# Side-chain swaps in an antibody Fv against Q0ATU2

The target was the protein with UniProt accession Q0ATU2.

Target sequence: MLDKKARIRTSREYRNVFEKGKRLSGRFLIIYYVENALDNNRFGFITNKKIGMAVIRNRIKRQLRAIVREYQGQVKNKHDIVLVARAGIGKSSFEGMEKDYIAIMKKAGLFARNANKID

Starting Fv, with heavy and light chains each numbered sequentially: VH: QVQLVQSGAEVKKPGASVKVSCKASGYTFTSYDINWVRQATGQGLEWMGWMNPDSGNTGYAQKFQGRVTMTRNTSISTAYMELSSLRSEDTAVYYCAKDLSYYETSYFDYWGQGTTVTVSS VL: QSVLTQPPSVSAAPGQKVTISCSGSSSNIGDNYVSWYQQLPGTAPKLLIYDNDKRPSGIPDRFSGSKSGTSATLGITGLQTGDEADYYCGTWDSSLSAEYVFGGGTKLTVL

This is the structural model for those sequences.
Amino acid sequence: MLDKKARIRTSREYRNVFEKGKRLSGRFLIIYYVENALDNNRFGFITNKKIGMAVIRNRIKRQLRAIVREYQGQVKNKHDIVLVARAGIGKSSFEGMEKDYIAIMKKAGLFARNANKID
Amino acid sequence: QVQLVQSGAEVKKPGASVKVSCKASGYTFTSYDINWVRQATGQGLEWMGWMNPDSGNTGYAQKFQGRVTMTRNTSISTAYMELSSLRSEDTAVYYCAKDLSYYETSYFDYWGQGTTVTVSS
Amino acid sequence: QSVLTQPPSVSAAPGQKVTISCSGSSSNIGDNYVSWYQQLPGTAPKLLIYDNDKRPSGIPDRFSGSKSGTSATLGITGLQTGDEADYYCGTWDSSLSAEYVFGGGTKLTVL
């Protein structure tokens, strides 16, 4: 579970990332990201009701949180990052989501070079 | 400049089908859903469904389930709505609208000009 | 007819203020962000308010929105004759089959 301080919580915080941040699309995910004024990263997760029923959306959110937690030590600090699940994500595997996340975060330049995986 | 340009007016008989097109420009067509909304003369707005142009996935209002099909052709940035088994009650203006589906809400930021479909015998 | 309830019409003189209500339930307005649309006569709807209280670029600040519980309100100050239009609230309904719902619409007349 991501720490409370590492979570984007309010609509205003989400909107700031969408309005001021950069956007990159992957196969299953879109990320929005912007520098913040904190000493840490914050993560947000959006699953649109169009993806499916609440059970499916909640499963996808849990999987994305687990992926983000796995790699959070490799992420450059001082960023607000929102992961948006694309409509086709319900057909993906956990591994497919994970590979997509890694690729898109590398493309964004958000992974620190040689950072070790956090457990 | 985002634009949604719809096909022209249609006159149909009861029991026929109609297919309305919506050509998008000024944005990345596959990045945002297309919704369809209709409005009978002197009546309010009625949401029909959404279509994701990237995946082709759809979600239809229960009222139209089984009669509506929403599709797209990504090579020409065009969305389609087909309504079958038409009745006089389907006489309306049909709109396509672009939405921003990446919040846990949707709102329709750009709308097509509307396509009048008249169903009469 | 409409899941979201709006008054059918409201009216006020130029320069005055009017409010338009939108009443729903916990599964729609209660749980979800509300948007408002303006439809000028003979035109397509236009986004006026999103995320309960935010204005898109180009919408003047005399238009405002708010939400409390299962109700949303559109406020318009400094009324102008060009504000004569139909106004619709809209939001997702979080019930079993997740659908977007509009209010029945409110016709604003500027006297």
């Amino acid at each position: 579970m991501l720490d409370k301080k590492a979570r984007i919580r309010t609509s205003r915080e989400y909107r700031n990332v969408f309005e001021k941040g950069k956007r990159l699309s992957g196969r299953f995910l879109i990320i929005y990201y912007v520098e913040n004024a904190l000493d840490n990263n914050r993560f947000g997760f959006i699953t649109n009701k169009k993806i499916g029923m609440a059970v499916i959306r909640n499963r996808i959110k849990r999987q994305l949180r687990a992926i983000v937690r796995e790699y959070q030590g490799q992420v450059k600090n001082k960023h607000d990052i929102v992961l948006v699940a694309r409509a086709g994500i319900g057909k993906s595997s956990f591994e497919g989501m994970e590979k997509d996340y890694i690729a898109i975060m590398k493309k964004a330049g958000l992974f620190a070079r040689n950072a070790n995986k956090i457990d | 400049q985002v634009q949604l340009v719809q096909s022209g007016a249609e006159v149909k008989k009861p029991g026929a089908s109609v297919k309305v097109s919506c050509k998008a420009s000024g944005y990345t067509f596959t990045s945002y859903d297309i919704n369809w909304v209709r409005q009978a003369t002197g009546q309010g707005l009625e949401w029909m469904g959404w279509m994701n142009p990237d995946s082709g996935n759809t979600g239809y209002a229960q009222k139209f389930q089984g009669r509506v099909t929403m599709t797209r052709n990504t090579s020409i940035s065009t969305a389609y709505m087909e309504l079958s088994s038409l009745r006089s009650e389907d006489t309306a203006v049909y709109y396509c609208a672009k939405d921003l589906s990446y919040y846990e809400t949707s709102y329709f930021d750009y709308w097509g000009q509307g396509t009048t479909v008249t169903v009469s015998s | 007819q409409s899941v979201l309830t709006q008054p059918p019409s409201v009216s006020a003189a130029p320069g005055q203020k009017v409010t338009i209500s939108c009443s729903g339930s916990s599964s729609n307005i209660g749980d979800n962000y509300v948007s408002w649309y303006q439809q000028l006569p003979g035109t397509a709807p236009k986004l006026l308010i999103y995320d309960n209280d935010k204005r898109p670029s180009g919408i003047p600040d005399r238009f405002s929105g708010s939400k409390s519980g299962t109700s949303a309100t559109l406020g318009i100050t400094g009324l102008q004759t060009g504000d004569e239009a139909d106004y619709y609230c809209g939001t997702w309904d979080s019930s079993l089959s997740a659908e977007y719902v509009f209010g029945g619409g409110t016709k604003l007349t500027v006297l």

All structures and binding outcomes described here were computational predictions, and none was measured in an experiment.

## 1. Heavy D54Y and K98R, light A98D

Combining heavy D54Y and K98R with light A98D left predicted binding as poor as at the start. Neither Fv could be placed reliably on the target, so there were no contacts to compare. The starting design remained the current lead.

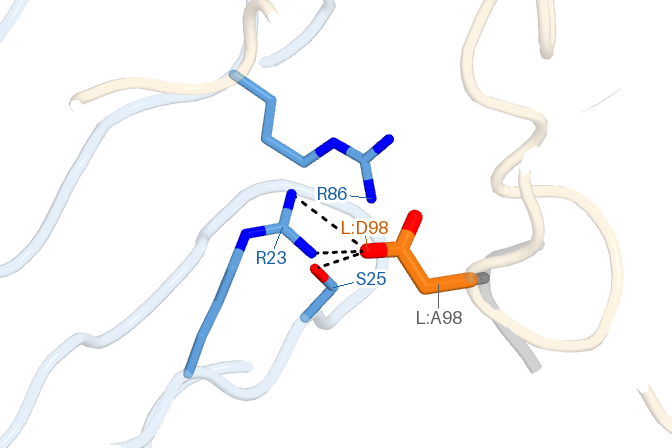
Light A98D near target R23, S25 and R86, with the old binder overlaid on the new pose (old side chain gray, new orange, target residues blue). In every panel, a dashed line is a polar contact in that particular model; a bond that most other predictions lack is treated as absent in the text.

## 2. Heavy D54Y, K98R and S106P

Heavy D54Y, K98R and S106P also brought no predicted gain. Proline restricts the backbone, but introducing it into CDR-H3 did not yield a well-defined complex, and the swaps were dropped.

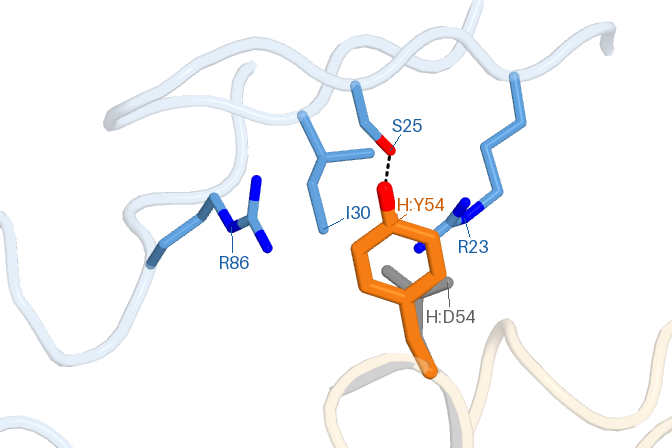
Heavy D54Y near target R23, S25, I30 and R86, with the old binder overlaid on the new pose.

## 3. Heavy D54Y, K98R and S101E

With heavy D54Y, K98R and S101E, the prediction was equally poor. An acid in CDR-H3 might suit so basic a target, yet the binding mode stayed uncertain and the starting design was retained.

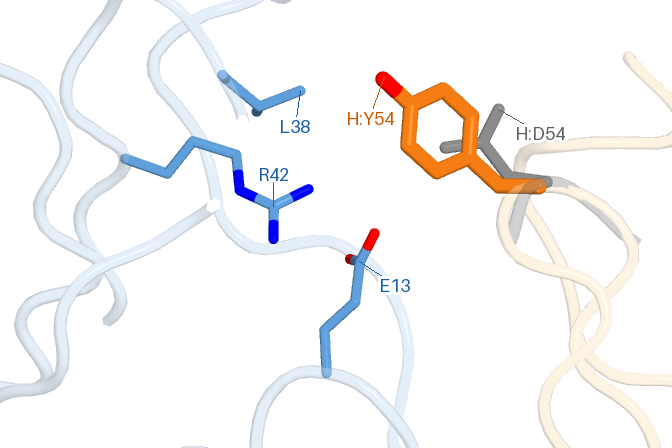
Heavy D54Y near target E13, L38 and R42, with the old binder overlaid on the new pose.

## 4. Heavy S31G, D54Y and N57E

After heavy S31G, D54Y and N57E, predicted affinity rose sharply, and this candidate became the current lead. A well-defined complex emerged. In CDR-H1, heavy G31 made a backbone hydrogen bond to target R23. In CDR-H2, heavy Y54 lay against target G26 and R27, while heavy E57 rested on target G88 and K91 and formed a salt bridge with the lysine.

Glycine leaves the target's backbone exposed, which plausibly suited a flat aromatic ring. However, heavy Y54 had not rescued the earlier candidates, so the gain could be assigned only to the combination.

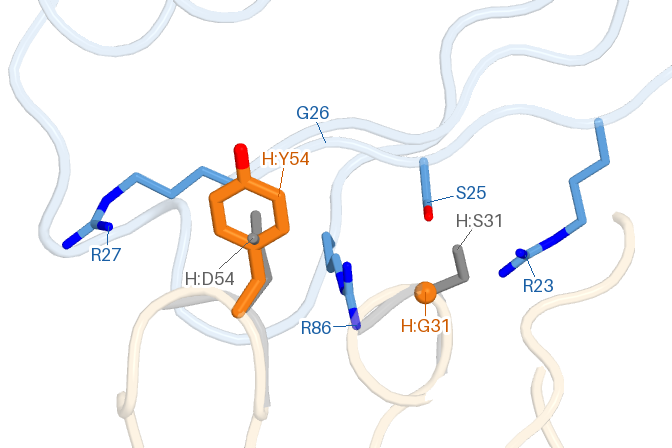
Heavy D54Y and S31G near target R23, S25, G26, R27 and R86, with the old binder overlaid on the new pose.

## 5. Heavy K98R and L100Y

The CDR-H3 swaps heavy K98R and L100Y probably came out behind in the prediction and were not kept. Neither residue at heavy position 98 engaged the target consistently. Heavy L100 had grazed target R23 and Y32, whereas the tyrosine grazed only the latter. Any cost may have been indirect, since heavy Y32 lost its hydrogen bond to target R23 and heavy E57 its packing against target K91.

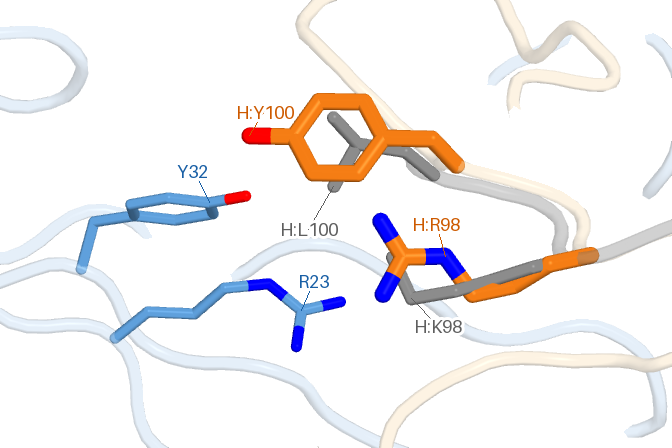
Heavy L100Y and K98R with target R23 and Y32.

## 6. Heavy N52S, L100Y and T105S, light D51Y

The candidate carrying heavy N52S, L100Y and T105S with light D51Y was predicted to bind far more weakly and was discarded. It no longer docked convincingly. In the current lead, heavy N52 hydrogen-bonded to the backbone of target R27 and A87 and leaned on R86, while light D51 in CDR-L2 formed a salt bridge with target R15. Heavy L100 and T105 made only glancing contacts, so the other two swaps were likelier causes, although neither was isolated.

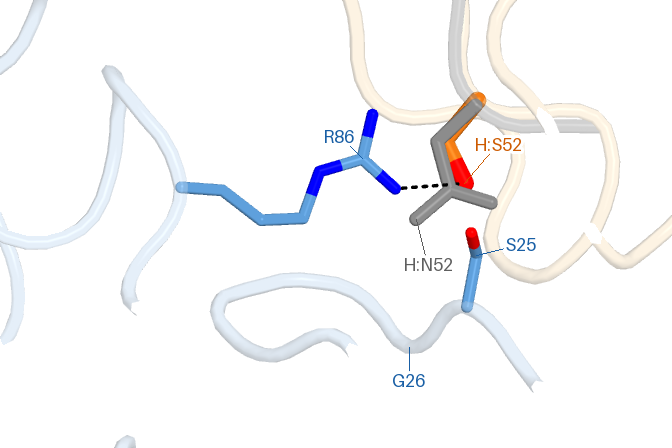
Heavy N52S near target S25, G26 and R86, with the old binder overlaid on the new pose.

## 7. Heavy G31E, Y54D and E57N

Heavy G31E, Y54D and E57N caused a steep fall in predicted affinity, and the current lead stood. The swaps removed the ring beside target G26 and R27, the acid paired with target K91, and the glycine bonded to target R23. No dependable binding mode remained.

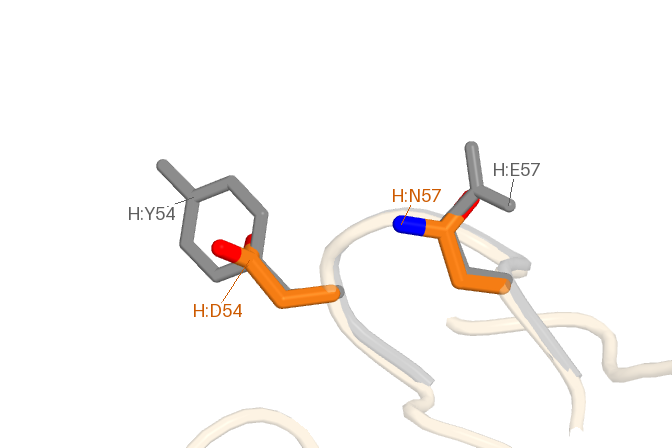
Heavy Y54D and E57N, with the old binder overlaid on the new pose and no target residue near enough to draw.

## 8. Heavy G31S, Y54D and E57D

Together, heavy G31S, Y54D and E57D were predicted to be very harmful and were rejected. The complex again became ill-defined. With the starting residues restored at heavy positions 31 and 54, a shorter acid at 57 was insufficient, suggesting that negative charge could not substitute for fit around target R23, G26 and R27.

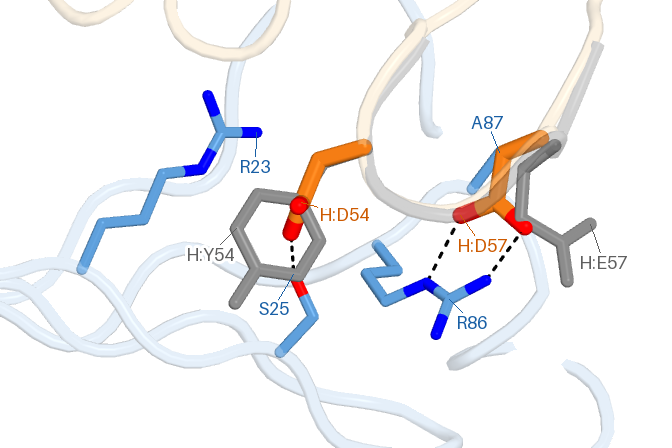
Heavy Y54D and E57D near target R23, S25, R86 and A87, with the old binder overlaid on the new pose.

## 9. Heavy S101W, Y102V and E104Y

Heavy S101W, Y102V and E104Y came out far behind in the prediction and were set aside. Previously, heavy S101 had made a backbone hydrogen bond to target Y32, heavy Y102 had rested on target F18, and heavy E104 had brushed target I46 and N48. The altered Fv had no reliable placement. Crowding by the new rings or loss of aromatic packing on target F18 could have been responsible.

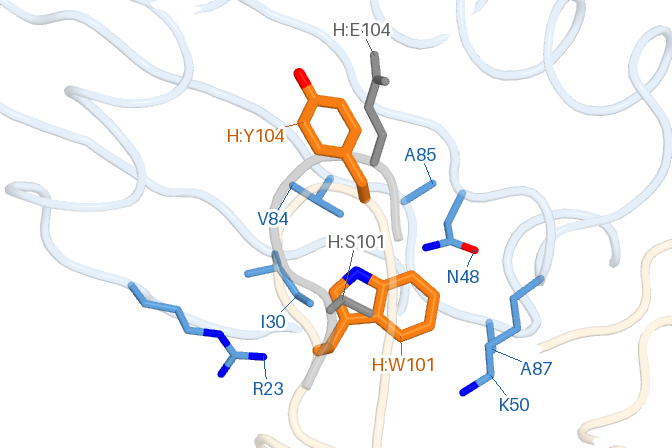
Heavy S101W and E104Y with target R23, I30, N48, K50, V84, A85 and A87.

## 10. Heavy E57Y, K98R, L100Y and E104Q

With heavy E57Y, K98R, L100Y and E104Q, the Fv was predicted to bind more tightly and became the current lead. Heavy Y57 gave up the salt bridge but stayed against target G88 and K91 and also reached F28. Heavy Q104 settled onto target I46, a hydrophobic residue that may accept a neutral amide more readily than an acid. Heavy R98 still lacked a steady contact, and heavy Y100 only skimmed target R23 and Y32.

Elsewhere, heavy Y102 gained packing against target R15 and E19 and a hydrogen bond to E19, while heavy Y32 and Y103 lost hydrogen bonds to target R23 and S11, respectively. Because heavy K98R and L100Y had probably been unfavorable as a pair, the benefit likely came from E57Y, E104Q or both.

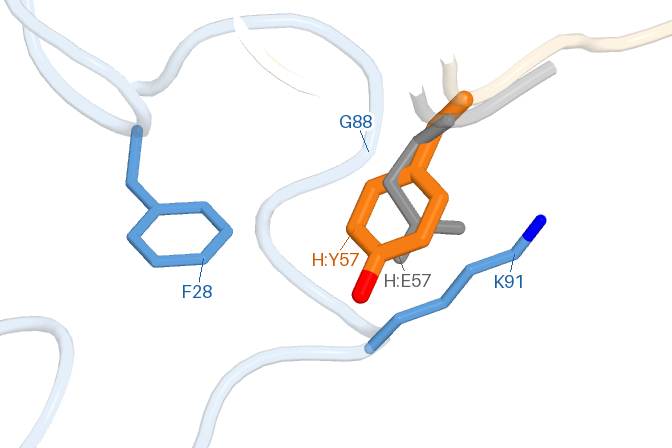
Heavy E57Y with target F28, G88 and K91.

## 11. Heavy S101D, light S94D

Heavy S101D and light S94D raised predicted affinity, and both entered the current lead. Heavy D101 kept the backbone hydrogen bond to target Y32 and added a salt bridge with K50, a hydrogen bond to N48 and packing against I30 and V84. In CDR-L3, light D94 stayed against target K49 and gained salt bridges to K49 and R57. Heavy W50 also reached target G88, and heavy T58 made a backbone hydrogen bond to target K91. Both aspartates appeared to complement this basic surface, though their contributions were not separated.

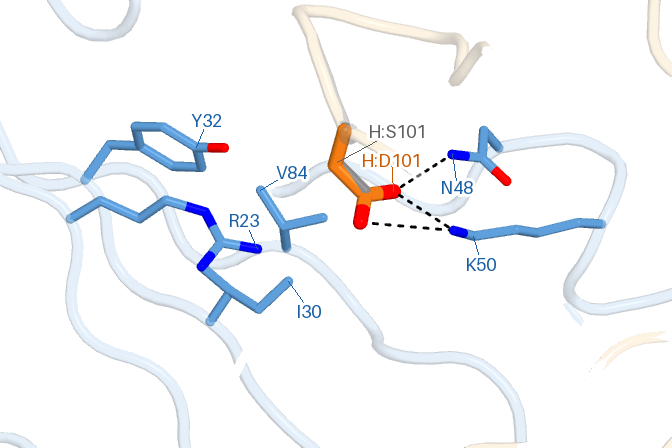
Heavy S101D with target R23, I30, Y32, N48, K50 and V84.

## 12. Heavy Y103K

The single swap heavy Y103K was predicted to be harmful and was dropped. This CDR-H3 tyrosine had nestled among target S11, Y14, R15 and I46, whereas lysine met only F18. Despite some new contacts elsewhere, heavy D101 also lost its hold on target N48 and V84. A flexible, positive side chain was probably a poor replacement for a broad ring beside an arginine.

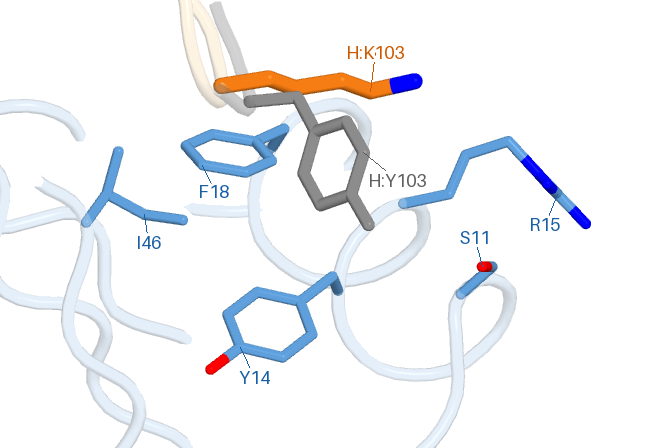
Heavy Y103K with target S11, Y14, R15, F18 and I46.

## 13. Heavy S55A

With heavy S55A in CDR-H2, predicted affinity fell greatly, so the serine stayed. Both residues lay against target R27. Heavy N52 traded packing for a hydrogen bond at target R86, heavy D101 lost contact with target N48 and V84, and heavy Y100 and Y103 gained contacts. These shifts did not clearly explain so large a loss, although the hydroxyl may have helped shape the loop.

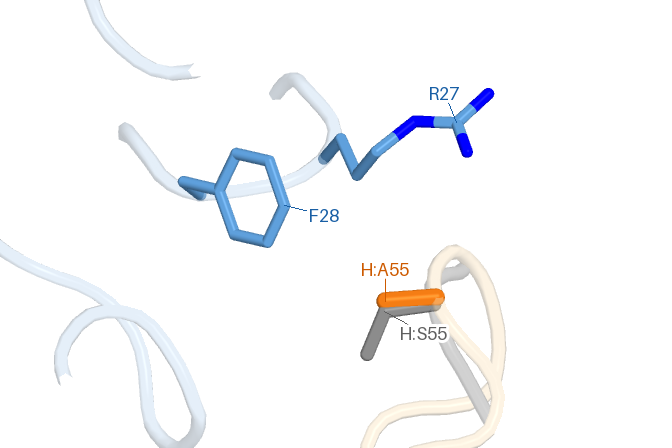
Heavy S55A with target R27 and F28.

## 14. Light K54R

Light K54R in CDR-L2 was predicted to be harmless but offered no clear advantage and was not adopted. Arginine gained a salt bridge with target E19, which also hydrogen-bonded to light Y50. However, positive charge remained close to target R15, and heavy T58 lost its bond to target K91, possibly offsetting the gains.

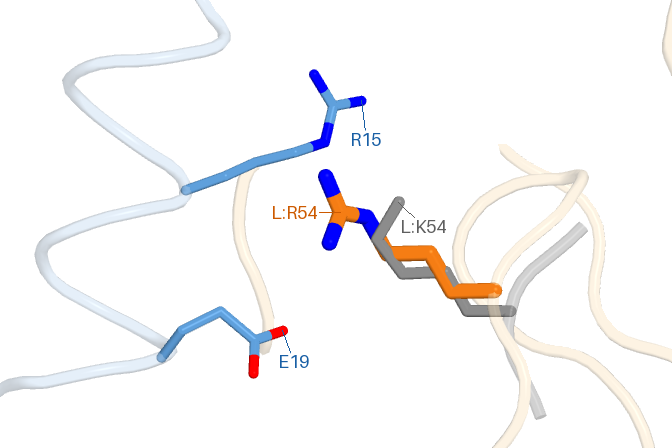
Light K54R with target R15 and E19.

## Final design and interface preferences

Candidate 11 was the best overall and was predicted to bind far more tightly than the starting Fv. It carried heavy S31G, D54Y, N57Y, K98R, L100Y, S101D and E104Q, plus light S94D.

Final sequence: VH: QVQLVQSGAEVKKPGASVKVSCKASGYTFTGYDINWVRQATGQGLEWMGWMNPYSGYTGYAQKFQGRVTMTRNTSISTAYMELSSLRSEDTAVYYCARDYDYYQTSYFDYWGQGTTVTVSS VL: QSVLTQPPSVSAAPGQKVTISCSGSSSNIGDNYVSWYQQLPGTAPKLLIYDNDKRPSGIPDRFSGSKSGTSATLGITGLQTGDEADYYCGTWDDSLSAEYVFGGGTKLTVL

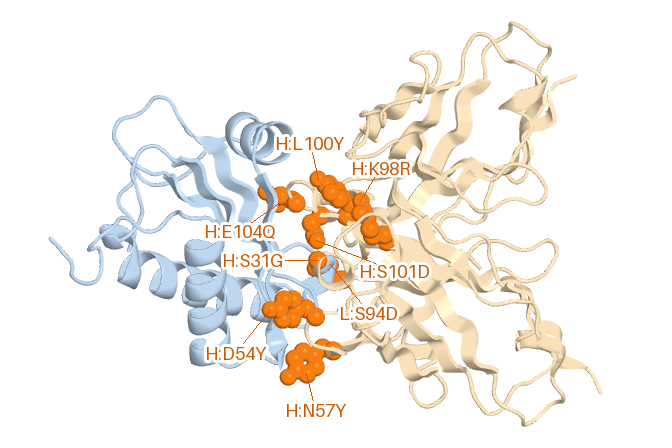
The whole final complex, with the target pale blue, the binder pale orange and side chains that differ from the start as orange spheres.

The predictions favored short acids facing the target's basic residues: heavy D101 at K50 and light D94 at K49 and R57. These joined unchanged salt bridges from heavy D33 and D99 and light D31 and D51. Tyrosines were favored for packing, with heavy Y54 on target G26 and R27, heavy Y57 on target F28, G88 and K91, and heavy Y102 and Y103 along the target helix around R15. The best design also had glycine at heavy position 31 and neutral polar residues at heavy 52, 55 and 104.

Single swaps argued most directly against alanine at heavy 55 and lysine at heavy 103. Grouped swaps suggested also avoiding aspartate at heavy 54, the loss of heavy N52, heavy Y102 or light D51, and bulky rings at heavy 101 and 104.